# Nanobody design against ferrous iron transport protein A

Target sequence: MRRRHRGGRRGHQHGHGKARDLYGACVGKQYTVEEVPATALLSCLGICPKSVVRKKYCYRMGGPVLLQVGSREVAVGKDIASQIIVREV

Starting nanobody (VHH): EVQLQESGGGLVQAGGSLRLSCAASGSSGSFFLMGWYRQAPGKQREVVAVINNDGGTDYVDSVKGRFTISRDNAKNTVYLQMNSLKPEDTAVYYCNVYRMDEVWESEWGKGTLVTVSS

The two are predicted to dock like this:
Amino acid sequence: MRRRHRGGRRGHQHGHGKARDLYGACVGKQYTVEEVPATALLSCLGICPKSVVRKKYCYRMGGPVLLQVGSREVAVGKDIASQIIVREV
Amino acid sequence: EVQLQESGGGLVQAGGSLRLSCAASGSSGSFFLMGWYRQAPGKQREVVAVINNDGGTDYVDSVKGRFTISRDNAKNTVYLQMNSLKPEDTAVYYCNVYRMDEVWESEWGKGTLVTVSS
């Protein structure tokens, strides 16, 4: 073994917020993207691991999520948004 | 690529009515969600009303009871019936449409101007 546990990983500490899917995440907050489904379109729009996005709106009836990604506004359909894992900044 | 064309805006006195239409072309499929949005001068664009493919609707509180969203799936067209208009409803109105499994950068058309005079 030369992979060491860091002290903060013994179950008593987490980073910012819990990881959760983007579709279920709270509106109005900024998130760091942790996981994305495989699609070239997400990365072309700046939605990739370690990116920061702001969730601007989610249509209550299963519609897309609206994100601010830098200077872009990006709409992400429910199926795809449910596969994107984020953590509150 | 989807092309959106808003129409039906105009000048109307308070208490009057207008019906907005938006046809979506350039796509062979149906859309999961269609919606109307508006942007007043100096303000951010806000959601006005949305309708899903099952007919479920949602509205911003300020228009509930006055505006009705509807859609015609055969024509890929969304409508907004606006009754009892108020000067506060003055804005450029935009539509948008999307499928559940898509990702795209939001592109907004020119919109259709609604001006409500007192």

The site on ferrous iron transport protein A comprised a strand and loop running from Tyr57 to Pro64, a strand around Glu73 and Ala75, and a hydrophobic helical patch including Leu41, Leu42 and Leu45. The binder's CDR1, CDR2 and framework gathered around target Tyr59, while its CDR3 paired backbone to backbone with the Glu73 strand. Numbering is sequential along each chain and follows no antibody scheme.

All structures and binding effects here came from prediction, not from laboratory measurement. Each step was made on the incumbent, the best design up to that point, and compared with it.

## Step 1: I51V+T57S+S106K

In the binder's CDR2, Ile51 had no lasting target contact and Thr57 grazed target Met61. CDR3 Ser106 held target Glu73 through hydrogen bonds, including one between backbones. On a quick pass, I51V+T57S+S106K seemed to hurt predicted binding. The variant could not be placed reliably, so a lysine near the acidic Glu73 did not ensure a gain.

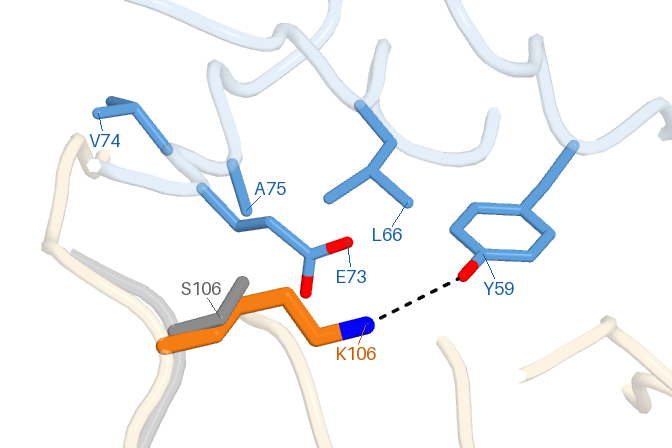
S106K near target Glu73, Val74 and Ala75, with the old side chain gray, the new one orange and target residues blue. Each close-up shows one of several predicted models, with close polar atoms joined by dashes; the discussion ignores those that don't recur across predictions.

## Step 2: Y59T

The binder's own Tyr59, in CDR2, only brushed target Arg60. With Y59T, predicted association was on par with the incumbent, which was kept. Threonine made no lasting contact, and binder Met100 lost part of its hold on target Lys78 and Asp79. The ring was probably peripheral.

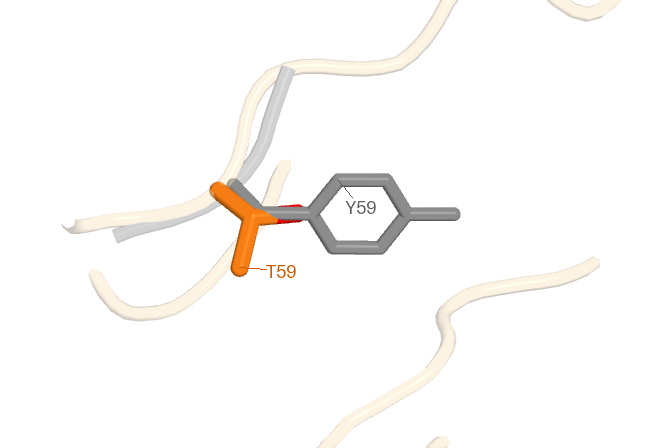
Y59T on the binder, with no target residue close enough to draw.

## Step 3: L33V+E102K+W104I

CDR1 Leu33 rested against target Tyr59. In CDR3, Glu102 and Trp104 made backbone hydrogen bonds to target Gly77 and Ala75 respectively, and Trp104 also lay against Ala75. Modelled binding deteriorated after L33V+E102K+W104I. No dependable complex emerged, and the shortened side chain, charge reversal and lost ring could not be judged separately.

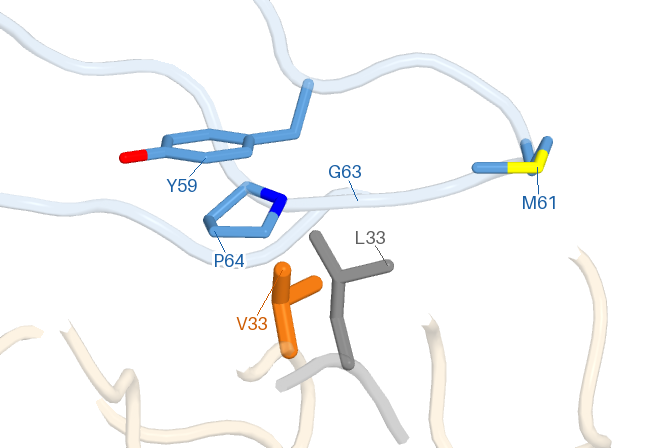
L33V near target Tyr59, Met61, Gly63 and Pro64.

## Step 4: Y98I

CDR3 Tyr98 lay against target Tyr59, Gly63 and Pro64. Y98I was worth a look because it impaired predicted binding by itself. Its placement was uncertain, but a beta-branched side chain may have been a poor substitute for the flat ring in this arrangement.

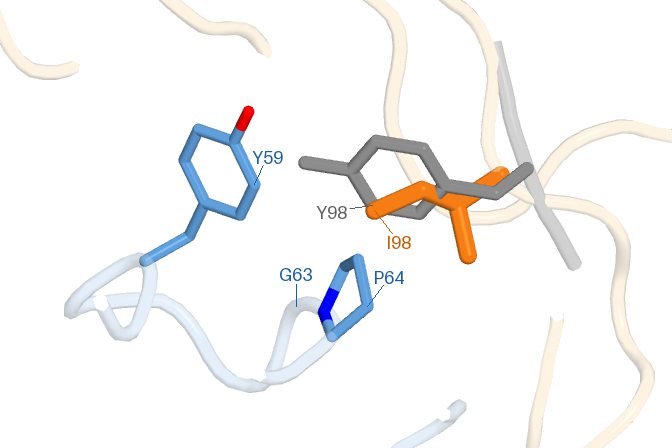
Y98I laid onto the earlier pose, beside target Tyr59, Gly63 and Pro64.

## Step 5: F32Y+M100K

CDR1 Phe32 touched target Gly62, while CDR3 Met100 contacted target Lys78 and Asp79 and hydrogen-bonded to their backbone. At a glance, F32Y+M100K seemed neutral for predicted binding and was not kept. Tyr32 hydrogen-bonded to the backbone of target Met61, while Lys100 had no stable contact. Either gain and loss cancelled or neither mattered much.

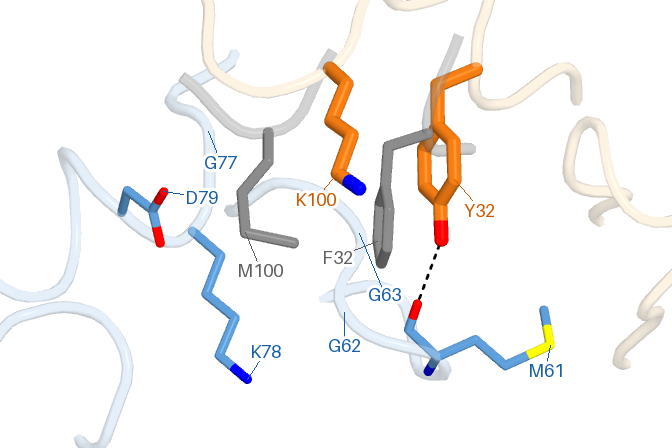
M100K and F32Y with target Met61, Gly62, Lys78 and Asp79.

## Step 6: F32Y+Y98K+E102Q

Binder Phe32 met target Gly62, Tyr98 covered target Tyr59, Gly63 and Pro64, and Glu102 paired with the backbone of target Gly77. For the binder carrying F32Y+Y98K+E102Q, predicted association was disfavored relative to the incumbent, and its orientation was unresolved. F32Y had been tolerated in step 5, so a charge at the largely nonpolar position 98 was a plausible, unproven cause.

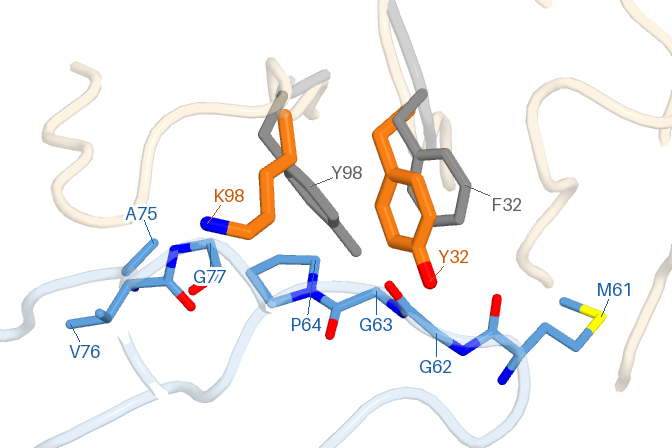
Y98K and F32Y laid onto the earlier pose, near target Gly62, Pro64 and Ala75.

## Step 7: V50M+D58G

In CDR2, Val50 touched target Tyr59 and Met61, while Asp58 formed a salt bridge with target Arg60 and also met Met61. Computed binding deteriorated after V50M+D58G, leaving no trustworthy pose. Glycine cannot supply that salt bridge, and the longer methionine may have crowded the interface.

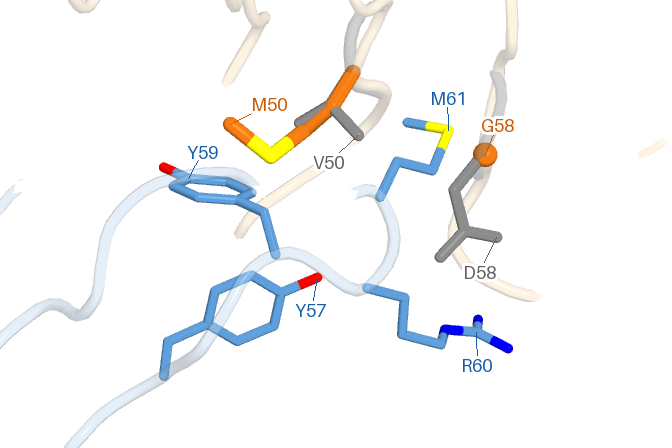
V50M and D58G laid onto the earlier pose, beside target Tyr57, Tyr59, Arg60 and Met61.

## Step 8: V50I+Y98R+D101N

Binder Val50 and Tyr98 both adjoined target Tyr59, and CDR3 Asp101 skimmed target Asp79 and Ile80. V50I+Y98R+D101N was notable for impairing predicted binding. The model found no convincing placement. A positive charge at position 98 was again a suspect, though again not tested alone.

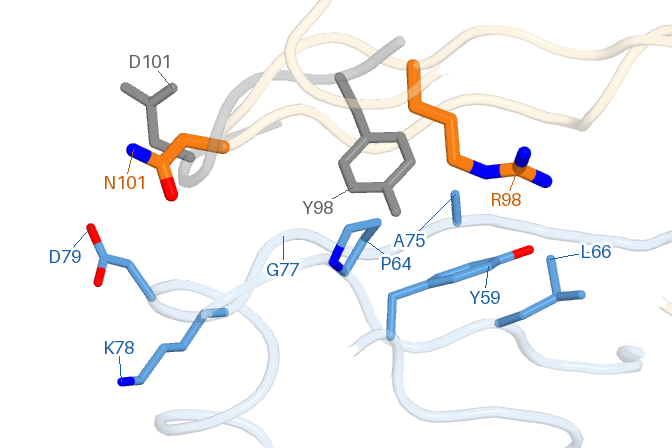
Y98R and D101N near target Tyr59, Pro64, Ala75 and Asp79.

## Step 9: L33Y

Binder Leu33 contacted only target Tyr59. On a quick pass, L33Y seemed to help predicted binding, and it became the incumbent. Tyrosine reached along the target from Tyr59 to Pro64 and hydrogen-bonded to the Arg60 backbone. The glycines in this loop leave its backbone accessible, which probably suited a flat ring with a polar tip.

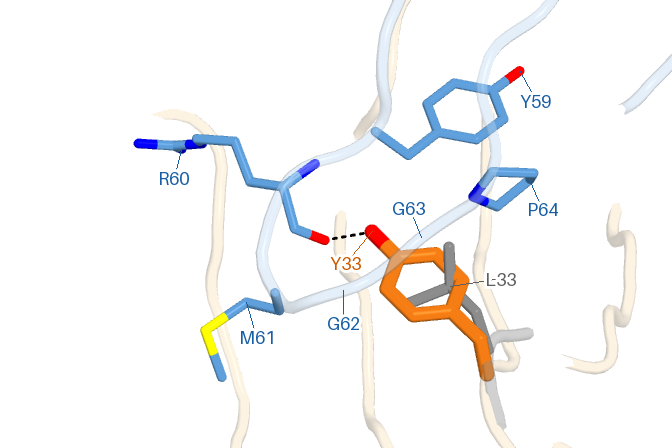
L33Y against the target stretch from Tyr59 to Pro64.

## Step 10: Y98L

Binder Tyr98 now touched target Tyr59, Pro64 and Ala75. With Y98L, predicted association was strongly disfavored relative to the incumbent. No reliable pose remained, suggesting that in this background the ring helped to brace the target's loop and neighboring strand.

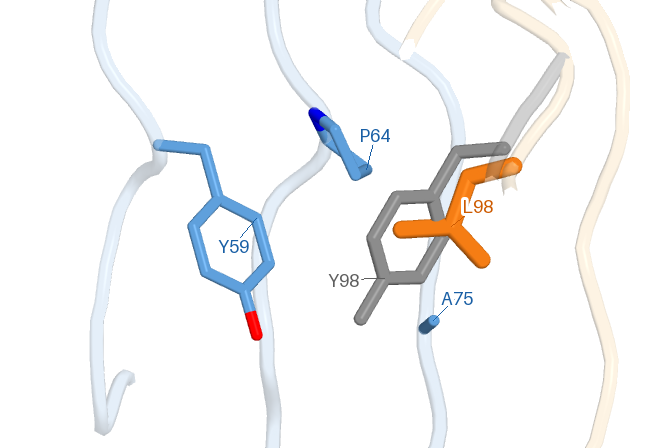
Y98L beside target Tyr59, Pro64 and Ala75.

## Step 11: Y33W+D101I+V103S

Binder Tyr33 lined the target's Arg60 loop, Asp101 grazed target Asp79 and Ile80, and CDR3 Val103 sat among target Leu42, Leu45, Val76 and Ile80. Modelled binding deteriorated sharply after Y33W+D101I+V103S, with no credible placement. Tryptophan lacks the hydroxyl of tyrosine, and serine is a poor match for a greasy patch, so either could have contributed.

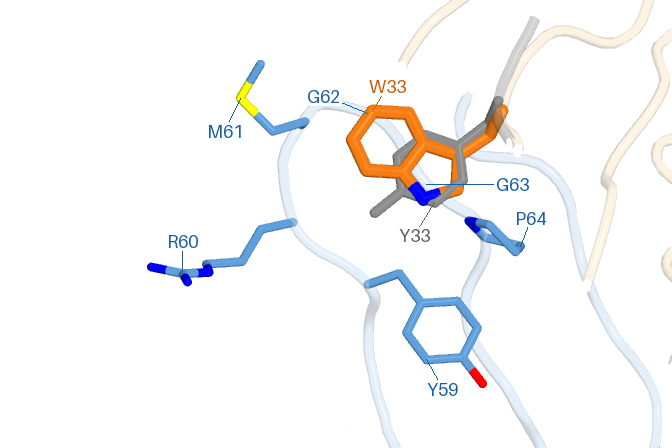
Y33W laid onto the earlier pose, along target Tyr59 to Pro64.

## Step 12: Y33F+N52F+E105K

Binder Tyr33 hydrogen-bonded to the backbone of target Arg60, CDR2 Asn52 lightly touched target Met61, and CDR3 Glu105 lay against target Arg72. Y33F+N52F+E105K stood out for greatly impairing predicted binding. The complex was unresolved. Possible causes were the missing hydroxyl, added bulk at position 52 and a lysine facing arginine.

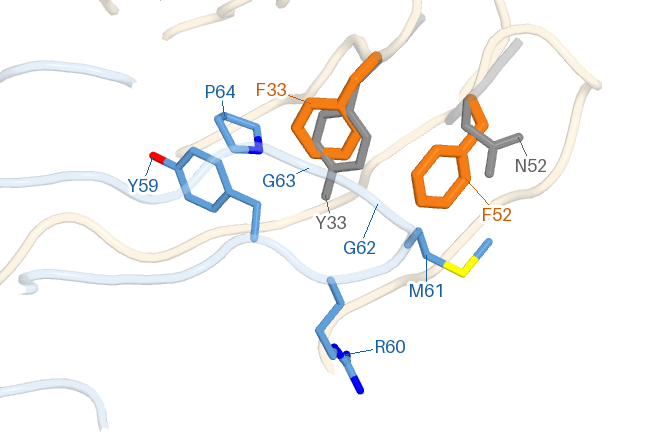
Y33F and N52F laid onto the earlier pose, near target Arg60, Met61 and Gly62.

## Step 13: V50Q+Y98F+M100W

Binder Val50 touched target Met61, Tyr98 met target Tyr59, Pro64 and Ala75, and Met100 ran along target Lys78 and Asp79. At first look, V50Q+Y98F+M100W seemed to hurt predicted binding badly, and no pose could be trusted. Keeping a ring at position 98 was not enough alongside a polar residue at 50 and a bulky one at 100.

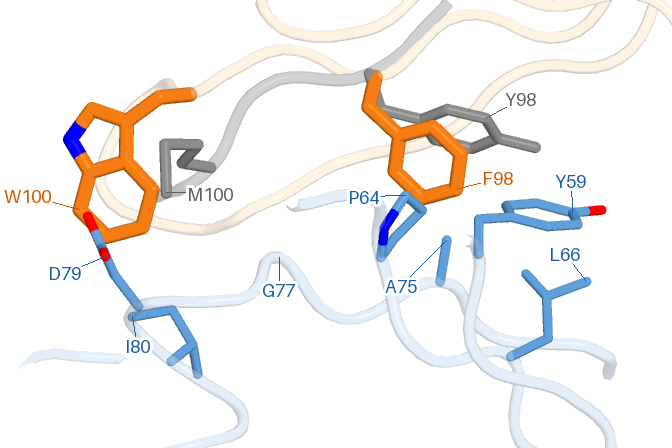
M100W and Y98F laid onto the earlier pose, near target Tyr59, Pro64, Ala75 and Asp79.

## Step 14: Y33Q+W104S

Binder Tyr33 covered the target's Arg60 loop, and Trp104 leaned on target Ala75 while bonding to its backbone. For the binder carrying Y33Q+W104S, predicted association was strongly favored over the incumbent, and both changes were carried forward.

Gln33 kept the hydrogen bond to the target Arg60 backbone, and Ser104 kept the one to Ala75, although both lost the contacts of the rings. Binder Asn52 settled against target Met61, and the backbone of binder Tyr59 bonded to target Arg60. Less bulk may have let the surfaces seat better, but neither change could be credited alone.

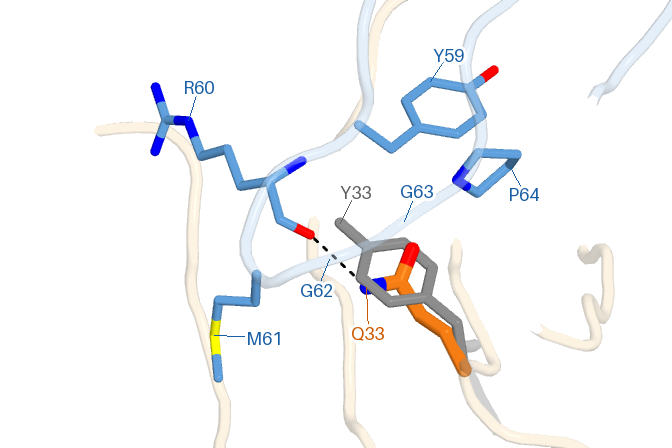
Y33Q along target Tyr59 to Pro64.

## Step 15: Y98L+E102A

Binder Tyr98 still contacted target Tyr59, Pro64 and Ala75, and Glu102 paired with the backbone of target Gly77. Computed binding deteriorated steeply after Y98L+E102A, without a dependable pose. Alanine can make the same backbone bond, so losing the ring seemed the likelier cause, as in step 10.

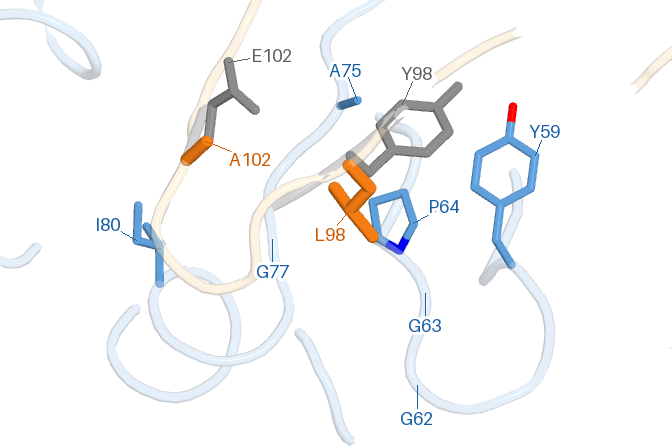
E102A and Y98L near target Tyr59, Pro64, Ala75 and Gly77.

## Step 16: Q33Y+Y98L+S106L

Binder Gln33 bonded to the target Arg60 backbone, Tyr98 touched target Tyr59, Pro64 and Ala75, and Ser106 held target Glu73. Q33Y+Y98L+S106L was worth a look because it improved predicted binding, and it became the incumbent.

The pose shifted. Tyr33 lay along the target loop, bonding to the Arg60 and Gly63 backbones, and Leu98 touched target Tyr59 and Ala75. Leu106 kept the backbone bond to target Glu73 and added contact with Leu66, Val74 and Ala75. In the framework, Gln44 reached target Arg54 and Gln68, and Tyr37 bonded to target Tyr59 instead of resting against it. Binder Phe32 left target Gly62, and Asn52 lost a bond to target Met61.

This variant differed from that of step 10 only by Ser104 and Leu106. Those residues probably supported an arrangement in which leucine sufficed at position 98.

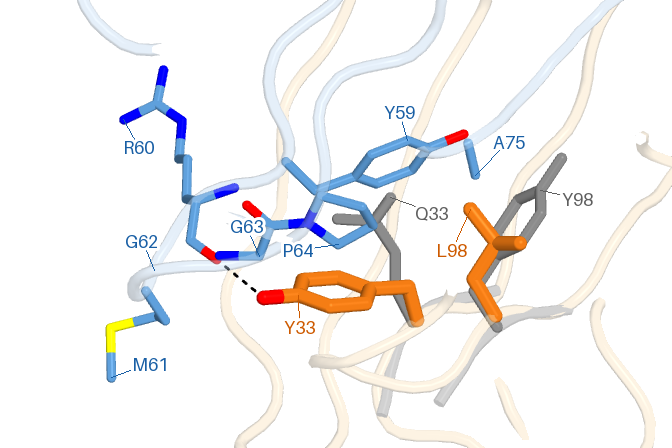
Q33Y and Y98L, with the old binder laid onto the new pose, near target Tyr59, Arg60, Gly63 and Ala75.

## Step 17: V103I+E105Y

Binder Val103 touched target Leu41, and Glu105 lay against target Arg72. On a quick pass, V103I+E105Y seemed to hurt predicted binding severely and was not kept.

Ile103 spread across target Leu41, Leu42, Leu45, Val76 and Ile80, and Tyr105 met target Leu45, Arg72 and Val74. However, the salt bridge from binder Glu46 to target Arg54 disappeared, as did the contacts of binder Gln44 with target Gln68 and binder Glu102 with target Ala75. The larger side chains may have gained local contact by levering the framework away.

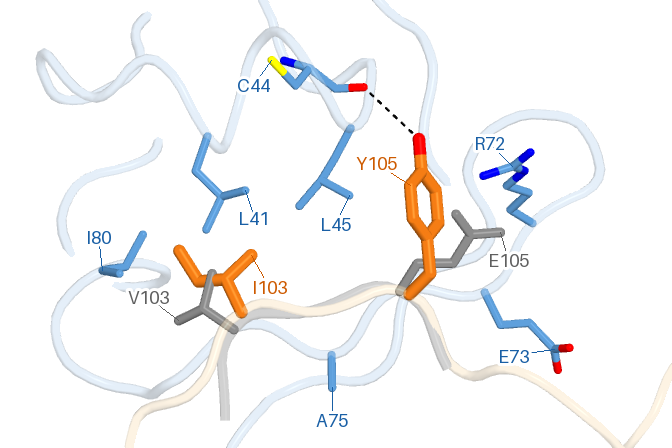
V103I and E105Y near target Leu41, Leu45, Arg72 and Ile80.

## What the predictions favor at this site

The best design came from step 16 and carried L33Y+Y98L+W104S+S106L relative to the start. It was predicted to bind far better, with a confidently modelled interface.

Final sequence: EVQLQESGGGLVQAGGSLRLSCAASGSSGSFFYMGWYRQAPGKQREVVAVINNDGGTDYVDSVKGRFTISRDNAKNTVYLQMNSLKPEDTAVYYCNVLRMDEVSELEWGKGTLVTVSS

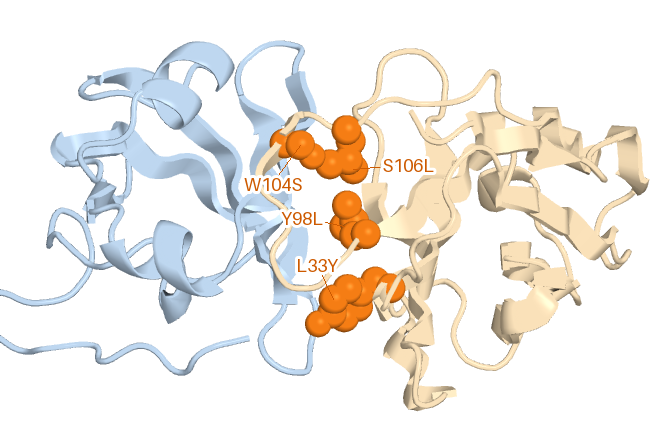
The final complex, with the target pale blue, the binder pale orange and side chains that differ from the start as orange spheres.

The predictions favored a hydrogen bond from binder position 33 to the target Arg60 backbone, supplied by tyrosine or glutamine. They also favored a CDR3 paired through its backbone with target Glu73, Ala75 and Gly77. The best version had a small serine at 104 and a hydrophobic leucine at 106 against target Leu66 and Val74.

Around target Tyr59, the preferred binder kept Tyr37, a compact Val50 and an uncharged side chain at 98. Tyrosine suited position 98 in the earlier pose, and leucine was favored only alongside Ser104 and Leu106. Charge pairing completed the interface, with binder Asp58, Glu46 and Arg45 meeting target Arg60, Arg54 and Glu73 respectively.

The predictions argued against a positive charge at 98, removing Asp58, a polar residue at 103 and enlarging 103 and 105 together, although each was tested only in combination. Extra hydrophobic contact was not favored when it came at the expense of the framework's hold.